# A minibinder against a TNase-like domain-containing protein

The target was a TNase-like domain-containing protein from an Alphaproteobacteria bacterium.

Target sequence: MRQGWAAWTAQAVALAAAAWVFVAPAPATAQEATVSGRARALQADQIVIGTQRISLWGIDAPDPDQDRECVASNRVFYGCYTNAKRALEILVDLGPVECKDTGQKNYVNFPYMTCTMGGIDIAEDLVKSGWAFAFRLQTDKYVAAEATAKAAKKGMWQDGIRYTLPWEWREMNGRPLLGP

Starting minibinder, 94 residues: DLAARLEGFRPLSPAARRRKRERLRRKIREFLASASPELRRRLYRHMAKVNREYQRLEAELRGNSEGRLIVYNQALDEMLVVVTKLAEIDAASQ

Computed backbone of the complex, before any changes:
């Protein structure tokens, strides 16, 4: 009297466990959404791929509205935002961009992502070129790149370029710290 | 747009402009010596884009010799960035 019932119950449990494994989501630590394709620059630290707007994680670049306050040593308009956005435009136009979602969002719910083009970390390249600042509230990842740009007097680190830091400018103008 | 492109800029001296042009030519030659067909196509596509924009700005600046030199220098600078980044991509694939 051996149980066909026992064999059936063990088989049903095994099938249910197997179905659960194939249907159940991966552990939370493994789940990051990715976005890939041709990108356009929206702002100096923002891109779009298809319809997905993306803020570049871990950096802060000049905001559009502060551009006229960025001047050279002879008090002539320099255009920190204009130059920073152009640097991003050139970089993302060189090839397909791949982005990984950080799970963080700005104040209007656009995702922060880490993005590469041709193996180049886009945020790191902007910081190394002196067109964005390491945003230490988010991460220390780009602090070394910023130190390199400052020592080499790249971009906005050139002597005689005067500007307000983007997060300071937002605070002075009643803007959200994490915004867009 | 055009005003913002020129504001705060001064033309290079003829000698400095020649040196920059020669540096660009050298970087392009070095890149093309090892670049894949795909990376060469990317370079040529970007060169065509930069040349079209330069010709458009130059035409809008008829009668403005200083402005024409400024936009020429900006075109050289953009091409130097493009070839440098494409060379970085090429090196990373080695």
């Amino acid at each position: 009297m051996r149980q066909g019932w026992a064999a059936w119950t063990a088989q049903a449990v095994a099938l249910a466990a197997a179905a659960w494994v194939f249907v159940a989501p991966a552990p939370a630590t493994a789940q990051e959404a990715t976005v890939s394709g041709r990108a356009r620059a929206l702002q100096a630290d923002q891109i779009v791929i298809g319809t997905q707007r993306i803020s570049l994680w871990g950096i802060d670049a000049p905001d559009p509205d502060q551009d006229r306050e960025c001047v050279a040593s002879n008090r002539v308009f320099y255009g920190c935002y204009t130059n920073a956005k152009r640097a991003l435009e050139i970089l993302v136009d060189l090839g397909p961009v791949e982005c990984k979602d950080t799970g963080q969002k700005n104040y209007v719910n656009f995702p922060y992502m880490t993005c590469t083009m041709g193996g180049i970390d886009i945020a790191e390249d902007l910081v190394k070129s002196g067109w964005a600042f390491a945003f230490r509230l988010q991460t220390d990842k780009y602090v070394a790149a910023e130190a390199t740009a400052k020592a080499a007097k790249k971009g906005m680190w050139q002597d005689g370029i005067r500007y307000t830091l983007p997060w300071e400018w937002r605070e002075m103008n009643g803007r959200p710290l994490l915004g867009p | 747009d055009l005003a913002a492109r020129l504001e705060g800029f001064r033309p290079l001296s003829p000698a400095a402009r020649r040196r920059k042009r020669e540096r660009l030519r050298r970087k392009i030659r070095e890149f093309l010596a090892s670049a894949s067909p795909e990376l060469r196509r990317r370079l040529y596509r970007h060169m065509a884009k930069v040349n079209r924009e330069y010709q458009r700005l130059e035409a809008e600046l008829r009668g403005n010799s200083e402005g024409r030199l400024i936009v020429y220098n900006q075109a050289l600078d953009e091409m130097l960035v493009v070839v440098t980044k494409l060379a970085e991509i090429d090196a990373a694939s080695q």

The site centered on a hydrophobic patch of the target, formed by helical Ile90, Leu91 and Leu94 and loop residues Met117 and Ile120, with charged Arg86, Asp93 and Asp125 nearby. Binder helices 3 and 4 covered this region, while helix 1 reached target Arg68 and Phe77. All structures and binding outcomes were computational predictions, not measured in any experiment.

Each round began from the parent sequence, the best design up to that point.

1. The first mutant carried glutamine in place of Gly67, asparagine in place of Gln74 and arginine in place of Ala92, and was expected to bind more avidly than the starting design. Of these helix 4 positions, only 92 engaged the target. Arginine hydrogen-bonded to the backbone of target Gly119 and lay against Gly119 and Ile120, and binder Glu88 also gained contact with that isoleucine. The longer side chain plausibly helped, although it was not tested alone. All three substitutions were kept.

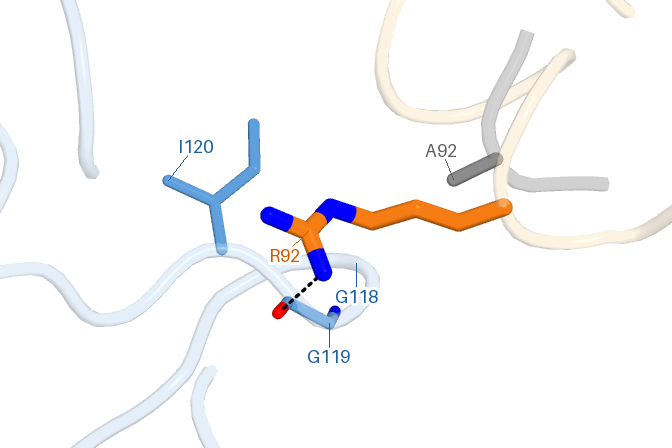
Arginine in place of Ala92 near target Gly119 and Ile120, with the old side chain gray, the new one orange and target residues blue. Throughout, dashed lines are the polar contacts of just the one model drawn; the text counts only contacts that most of the models share.

2. With methionine in place of Glu7, glutamate in place of Arg10 and methionine in place of Ile89, predicted binding was reduced. Met7 and Ala4 settled against target Phe77, and Met89 met the same target loop as isoleucine had, but binder Arg92 lost its packing with target Ile120. Flexible methionine may have supported this corner less well than branched isoleucine. The parent sequence stood.

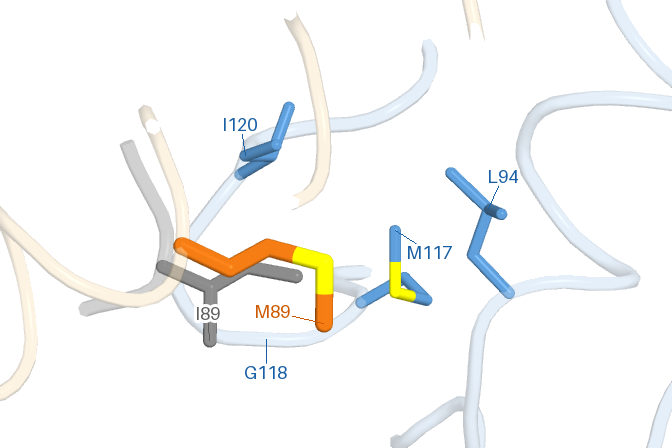
Methionine in place of Ile89, beside target Leu94, Met117, Gly118 and Ile120.

3. Following the introduction of glutamine in place of Phe9, glutamate in place of His46 and tryptophan in place of Lys85, computed binding fell sharply. In the parent sequence, Phe9 had rested on target Tyr78, His46 on target Leu94, and Lys85 had paired with target Asp125. The mutant could not be placed reliably, so any explanation is tentative: tryptophan cannot form that salt bridge, and Glu46 could repel target Asp93.

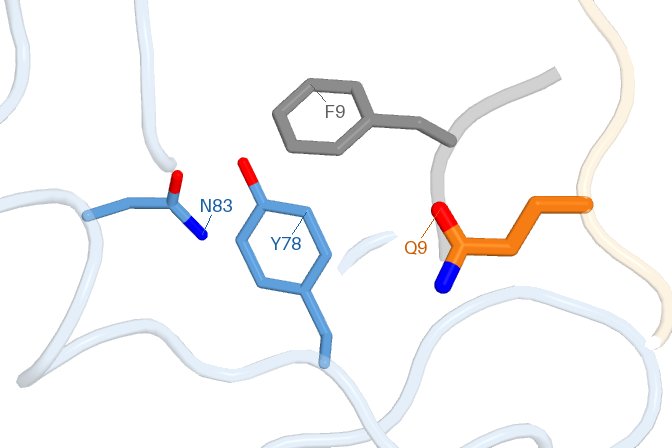
Glutamine in place of Phe9, overlaid on the earlier pose near target Tyr78 and Asn83.

4. The verdict on lysine in place of Gly8, glycine in place of Arg42 and leucine in place of Lys85: much worse predicted binding. The binder shifted, and position 42 lost its hydrogen bond to the backbone of target Leu94. Leu85 still lay against target Leu91 and Leu94 but could not pair with Asp125. New contacts, including Lys8 against target Tyr78, apparently failed to offset these polar losses.

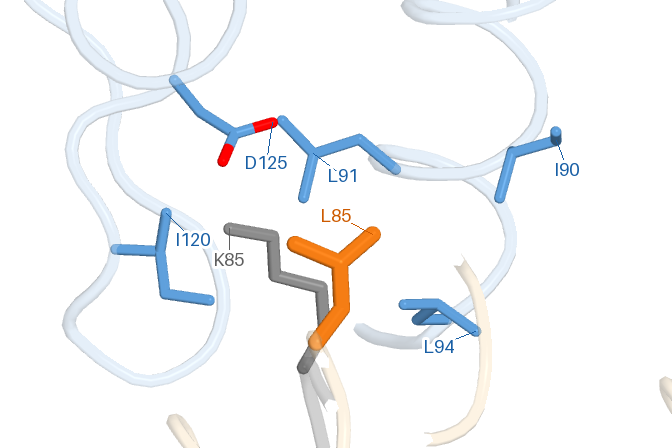
Leucine in place of Lys85, among target Leu91, Leu94, Ile120 and Asp125.

5. The mutant with valine in place of Glu88 was predicted to bind less avidly than the parent sequence. Both residues touched target Ile120, so the contacts offered little explanation, but the binder moved. Valine, branched close to the backbone, may have suited helix 4 less well.

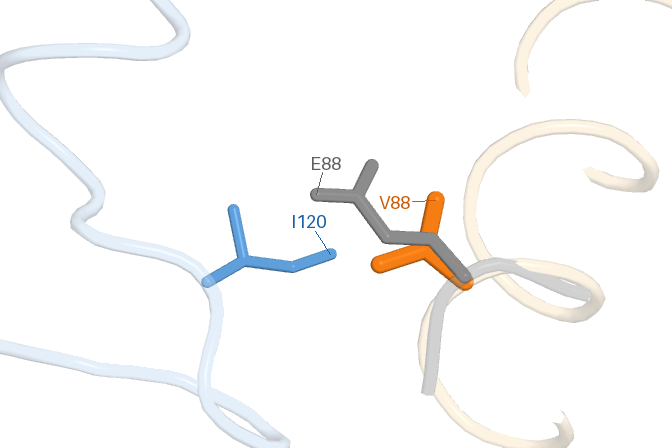
Valine in place of Glu88, beside target Ile120.

6. With alanine in place of Arg5, glutamine in place of Arg42 and arginine in place of Leu80, binding was expected to weaken. Ala5 only grazed target Phe77, and position 80 made no lasting contact before or after. The clearest loss was again the hydrogen bond to the backbone of target Leu94, which the shorter glutamine perhaps could not reach from helix 3.

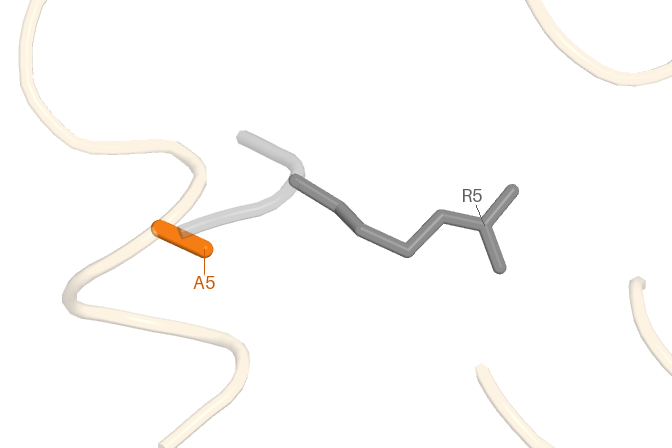
Alanine in place of Arg5, with the old binder overlaid on the new pose.

7. After arginine was put in place of both Ala4 and Glu7, and serine in place of Glu78, modeled binding was essentially unaltered. Binder Arg5 and Arg7 gained backbone hydrogen bonds with target Arg68, and Ser78 preserved the contact with target Ile90. Binder Arg92, however, lay near target Lys128, where repulsion may have canceled any gain. The substitutions were not kept.

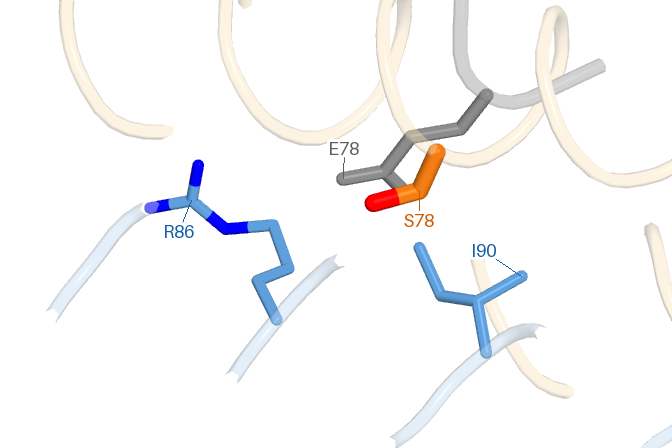
Serine in place of Glu78, beside target Arg86 and Ile90.

8. For asparagine in place of Asp1, proline in place of Gly8 and isoleucine in place of Lys49, the forecast was much worse binding. Pro8 leaned on target Val76, but Ile49 could not sustain the salt bridge to target Asp93. The binder shifted, parting His46 from target Leu94 and Arg92 from target Ile120. Both the missing charge and proline's tendency to disrupt helices could have contributed.

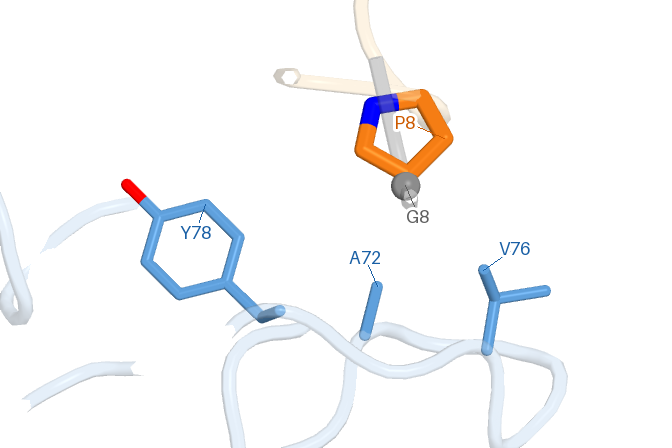
Proline in place of Gly8 near target Ala72, Val76 and Tyr78, with the old binder overlaid on the new pose.

9. The mutant with asparagine in place of Phe9 was expected to bind less avidly than the parent sequence. This loop phenylalanine had packed against target Tyr78, whereas the small, polar asparagine found no steady partner. Losing that aromatic contact with nothing in return probably explained the decline.

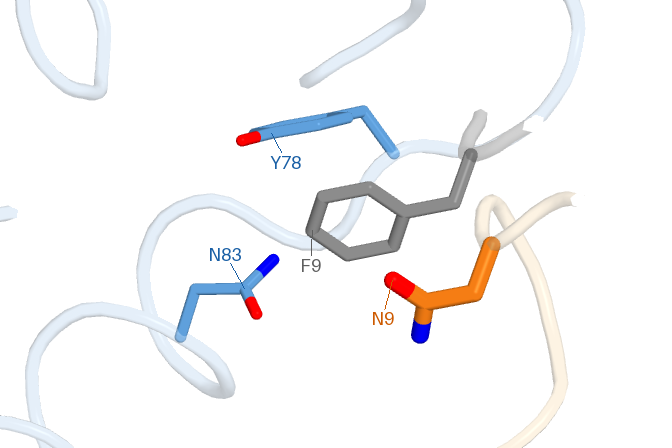
Asparagine in place of Phe9, near target Tyr78 and Asn83.

10. With tyrosine in place of Arg5, phenylalanine in place of His46 and valine in place of Glu78, computed binding was reduced. Tyr5 met target Phe77, and Phe46 covered target Asp93 and Leu94. In the shifted pose, however, binder position 78 left target Ile90 and binder Ile89 left target Ile120. The added aromatic contacts seemingly did not repay the looser fit of helix 4.

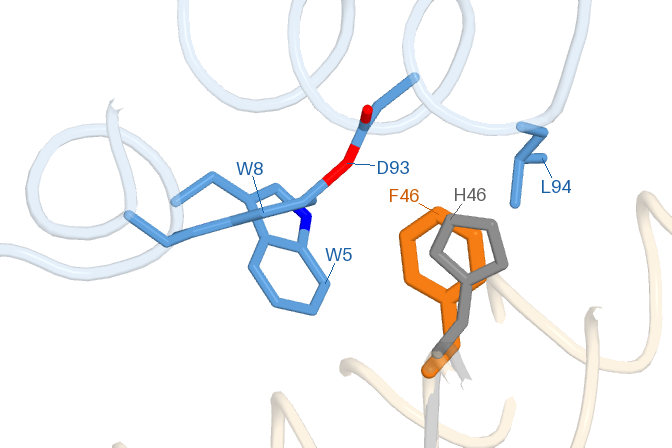
Phenylalanine in place of His46 near target Asp93 and Leu94, with the old binder overlaid on the new pose.

11. Following the introduction of serine in place of Gly8, methionine in place of Phe9 and tyrosine in place of Glu53, predicted binding was enhanced. Tyr53 gave helix 3 a new contact with target Arg86, whose flat guanidinium group suits an aromatic ring. Ser8 only brushed the target and Met9 had no lasting contact, but binder Arg10 took over the packing against target Tyr78, perhaps making Phe9 dispensable. Binder Arg5 also reached target Thr82, and Glu7 paired with target Arg68. The three substitutions, whose effects were not separated, entered the parent sequence.

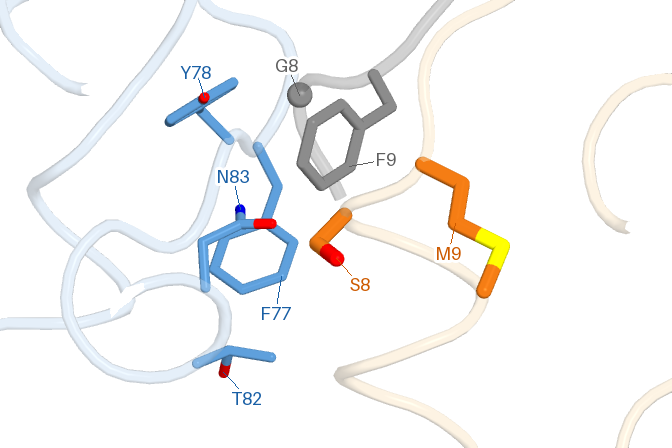
Serine in place of Gly8 and methionine in place of Phe9 near target Phe77, Tyr78, Thr82 and Asn83, with the old binder overlaid.

12. The prediction for phenylalanine in place of Ser8, arginine in place of Lys85 and proline in place of Glu88: likely far worse binding. The binder adopted a different pose. Arg85 kept the salt bridge to target Asp125 but packed against target Ala87 and Ile90 instead of Leu91, Leu94 and Ile120. Pro88 lost contact with the target and may have distorted helix 4.

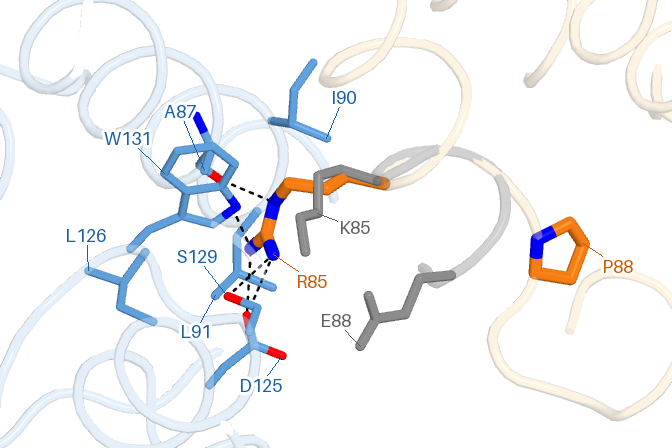
Arginine in place of Lys85 and proline in place of Glu88 near target Ala87, Ile90, Asp125 and Ser129, with the old binder overlaid.

13. The mutant with glutamine in place of Arg5, lysine in place of Arg42 and glycine in place of Glu88 was predicted to bind far less avidly. Lys42 preserved the hydrogen bond to target Leu94, but Gly88 abandoned target Ile120 and may have loosened helix 4. The amino-terminal contacts also rearranged: Gln5 bonded to target Asn83, while Glu7 lost target Arg68 and Phe77, and Arg10 lost target Tyr78.

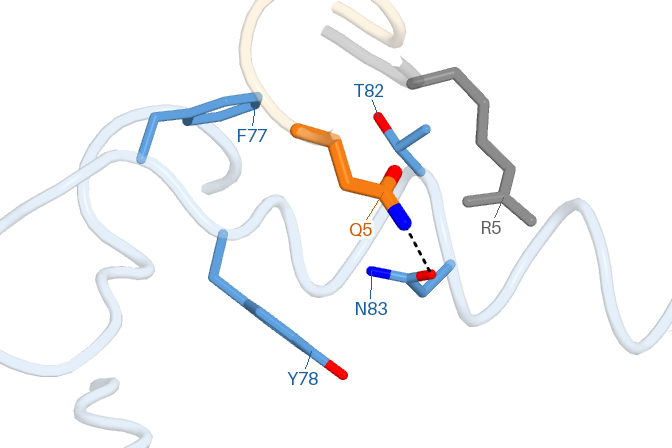
Glutamine in place of Arg5 near target Phe77, Tyr78, Thr82 and Asn83, with the old binder overlaid.

14. With arginine in place of Glu7, binding was expected to strengthen. Position 7 surrendered both its salt bridge to target Arg68 and its contact with Phe77. In exchange, binder Asp1 and Leu2 engaged target Thr82, Ala4 met target Phe77, and Arg5 moved away from target Thr82 and the like-charged Arg86. The benefit therefore seemed indirect, arising from a better seating of helix 1. The substitution was kept.

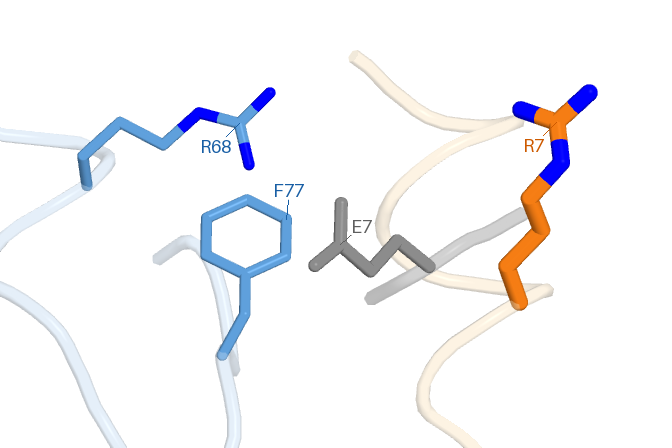
Arginine in place of Glu7, with target Arg68 and Phe77.

15. After glycine was put in place of Ser8, threonine in place of Tyr53 and leucine in place of Glu66, modeled binding was greatly reduced. Ser8 had by now come to lie against target Phe77 and hydrogen-bond to its backbone; glycine did neither. Thr53 lost target Arg86, and binder Asp1 and Leu2 released target Thr82. Position 66 stayed out of contact, which suggested that the other two substitutions mattered more.

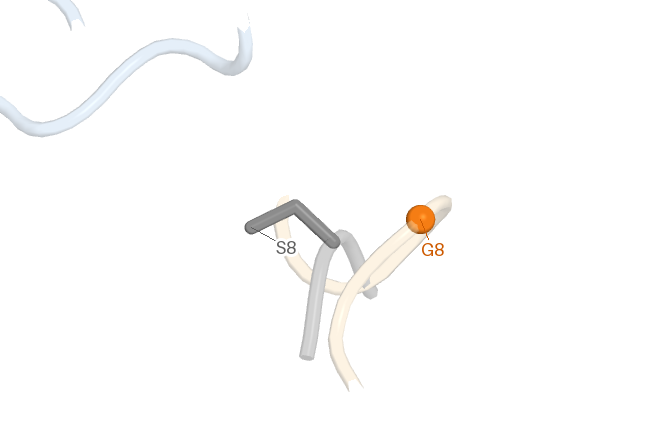
Glycine in place of Ser8, with the old binder overlaid on the new pose.

The best design came from round 14 and was predicted to bind far better than the starting one. It carried Arg7, Ser8, Met9, Tyr53, Gln67, Asn74 and Arg92.

Final sequence: DLAARLRSMRPLSPAARRRKRERLRRKIREFLASASPELRRRLYRHMAKVNRYYQRLEAELRGNSEQRLIVYNNALDEMLVVVTKLAEIDARSQ

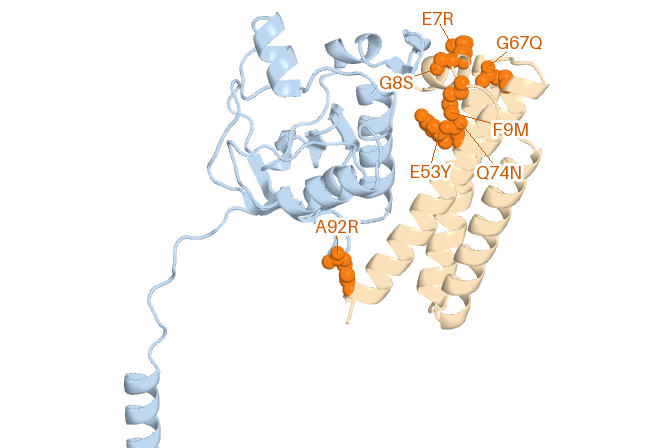
The final complex, with the target pale blue, the binder pale orange and side chains that differ from the start as orange spheres.

The predictions favored a binder that covered the hydrophobic patch and met its polar rim. On helix 4, this meant branched hydrophobic residues at 82 and 89, glutamate at 88 against target Ile120, and arginine at 92 reaching the backbone of target Gly119. Lys85 offered both a hydrocarbon stem for the target leucines and a charge for Asp125. On helix 3, the favored set was a long hydrogen-bond donor at 42 and histidine at 46 for target Leu94, lysine at 49 for target Asp93, and tyrosine at 53 for target Arg86. Helix 1 fared best lying along target Phe77, Tyr78 and Thr82, with serine at 8 and, in that setting, arginine at 7.

The predictions disfavored designs that put proline or glycine into the contacting helices, replaced binder Lys49, Lys85 or Glu88, or gave up target Tyr78 without compensation. Only Val88, Asn9 and Arg7 were tested singly, so the other preferences remain inferences from grouped substitutions and modeled contacts.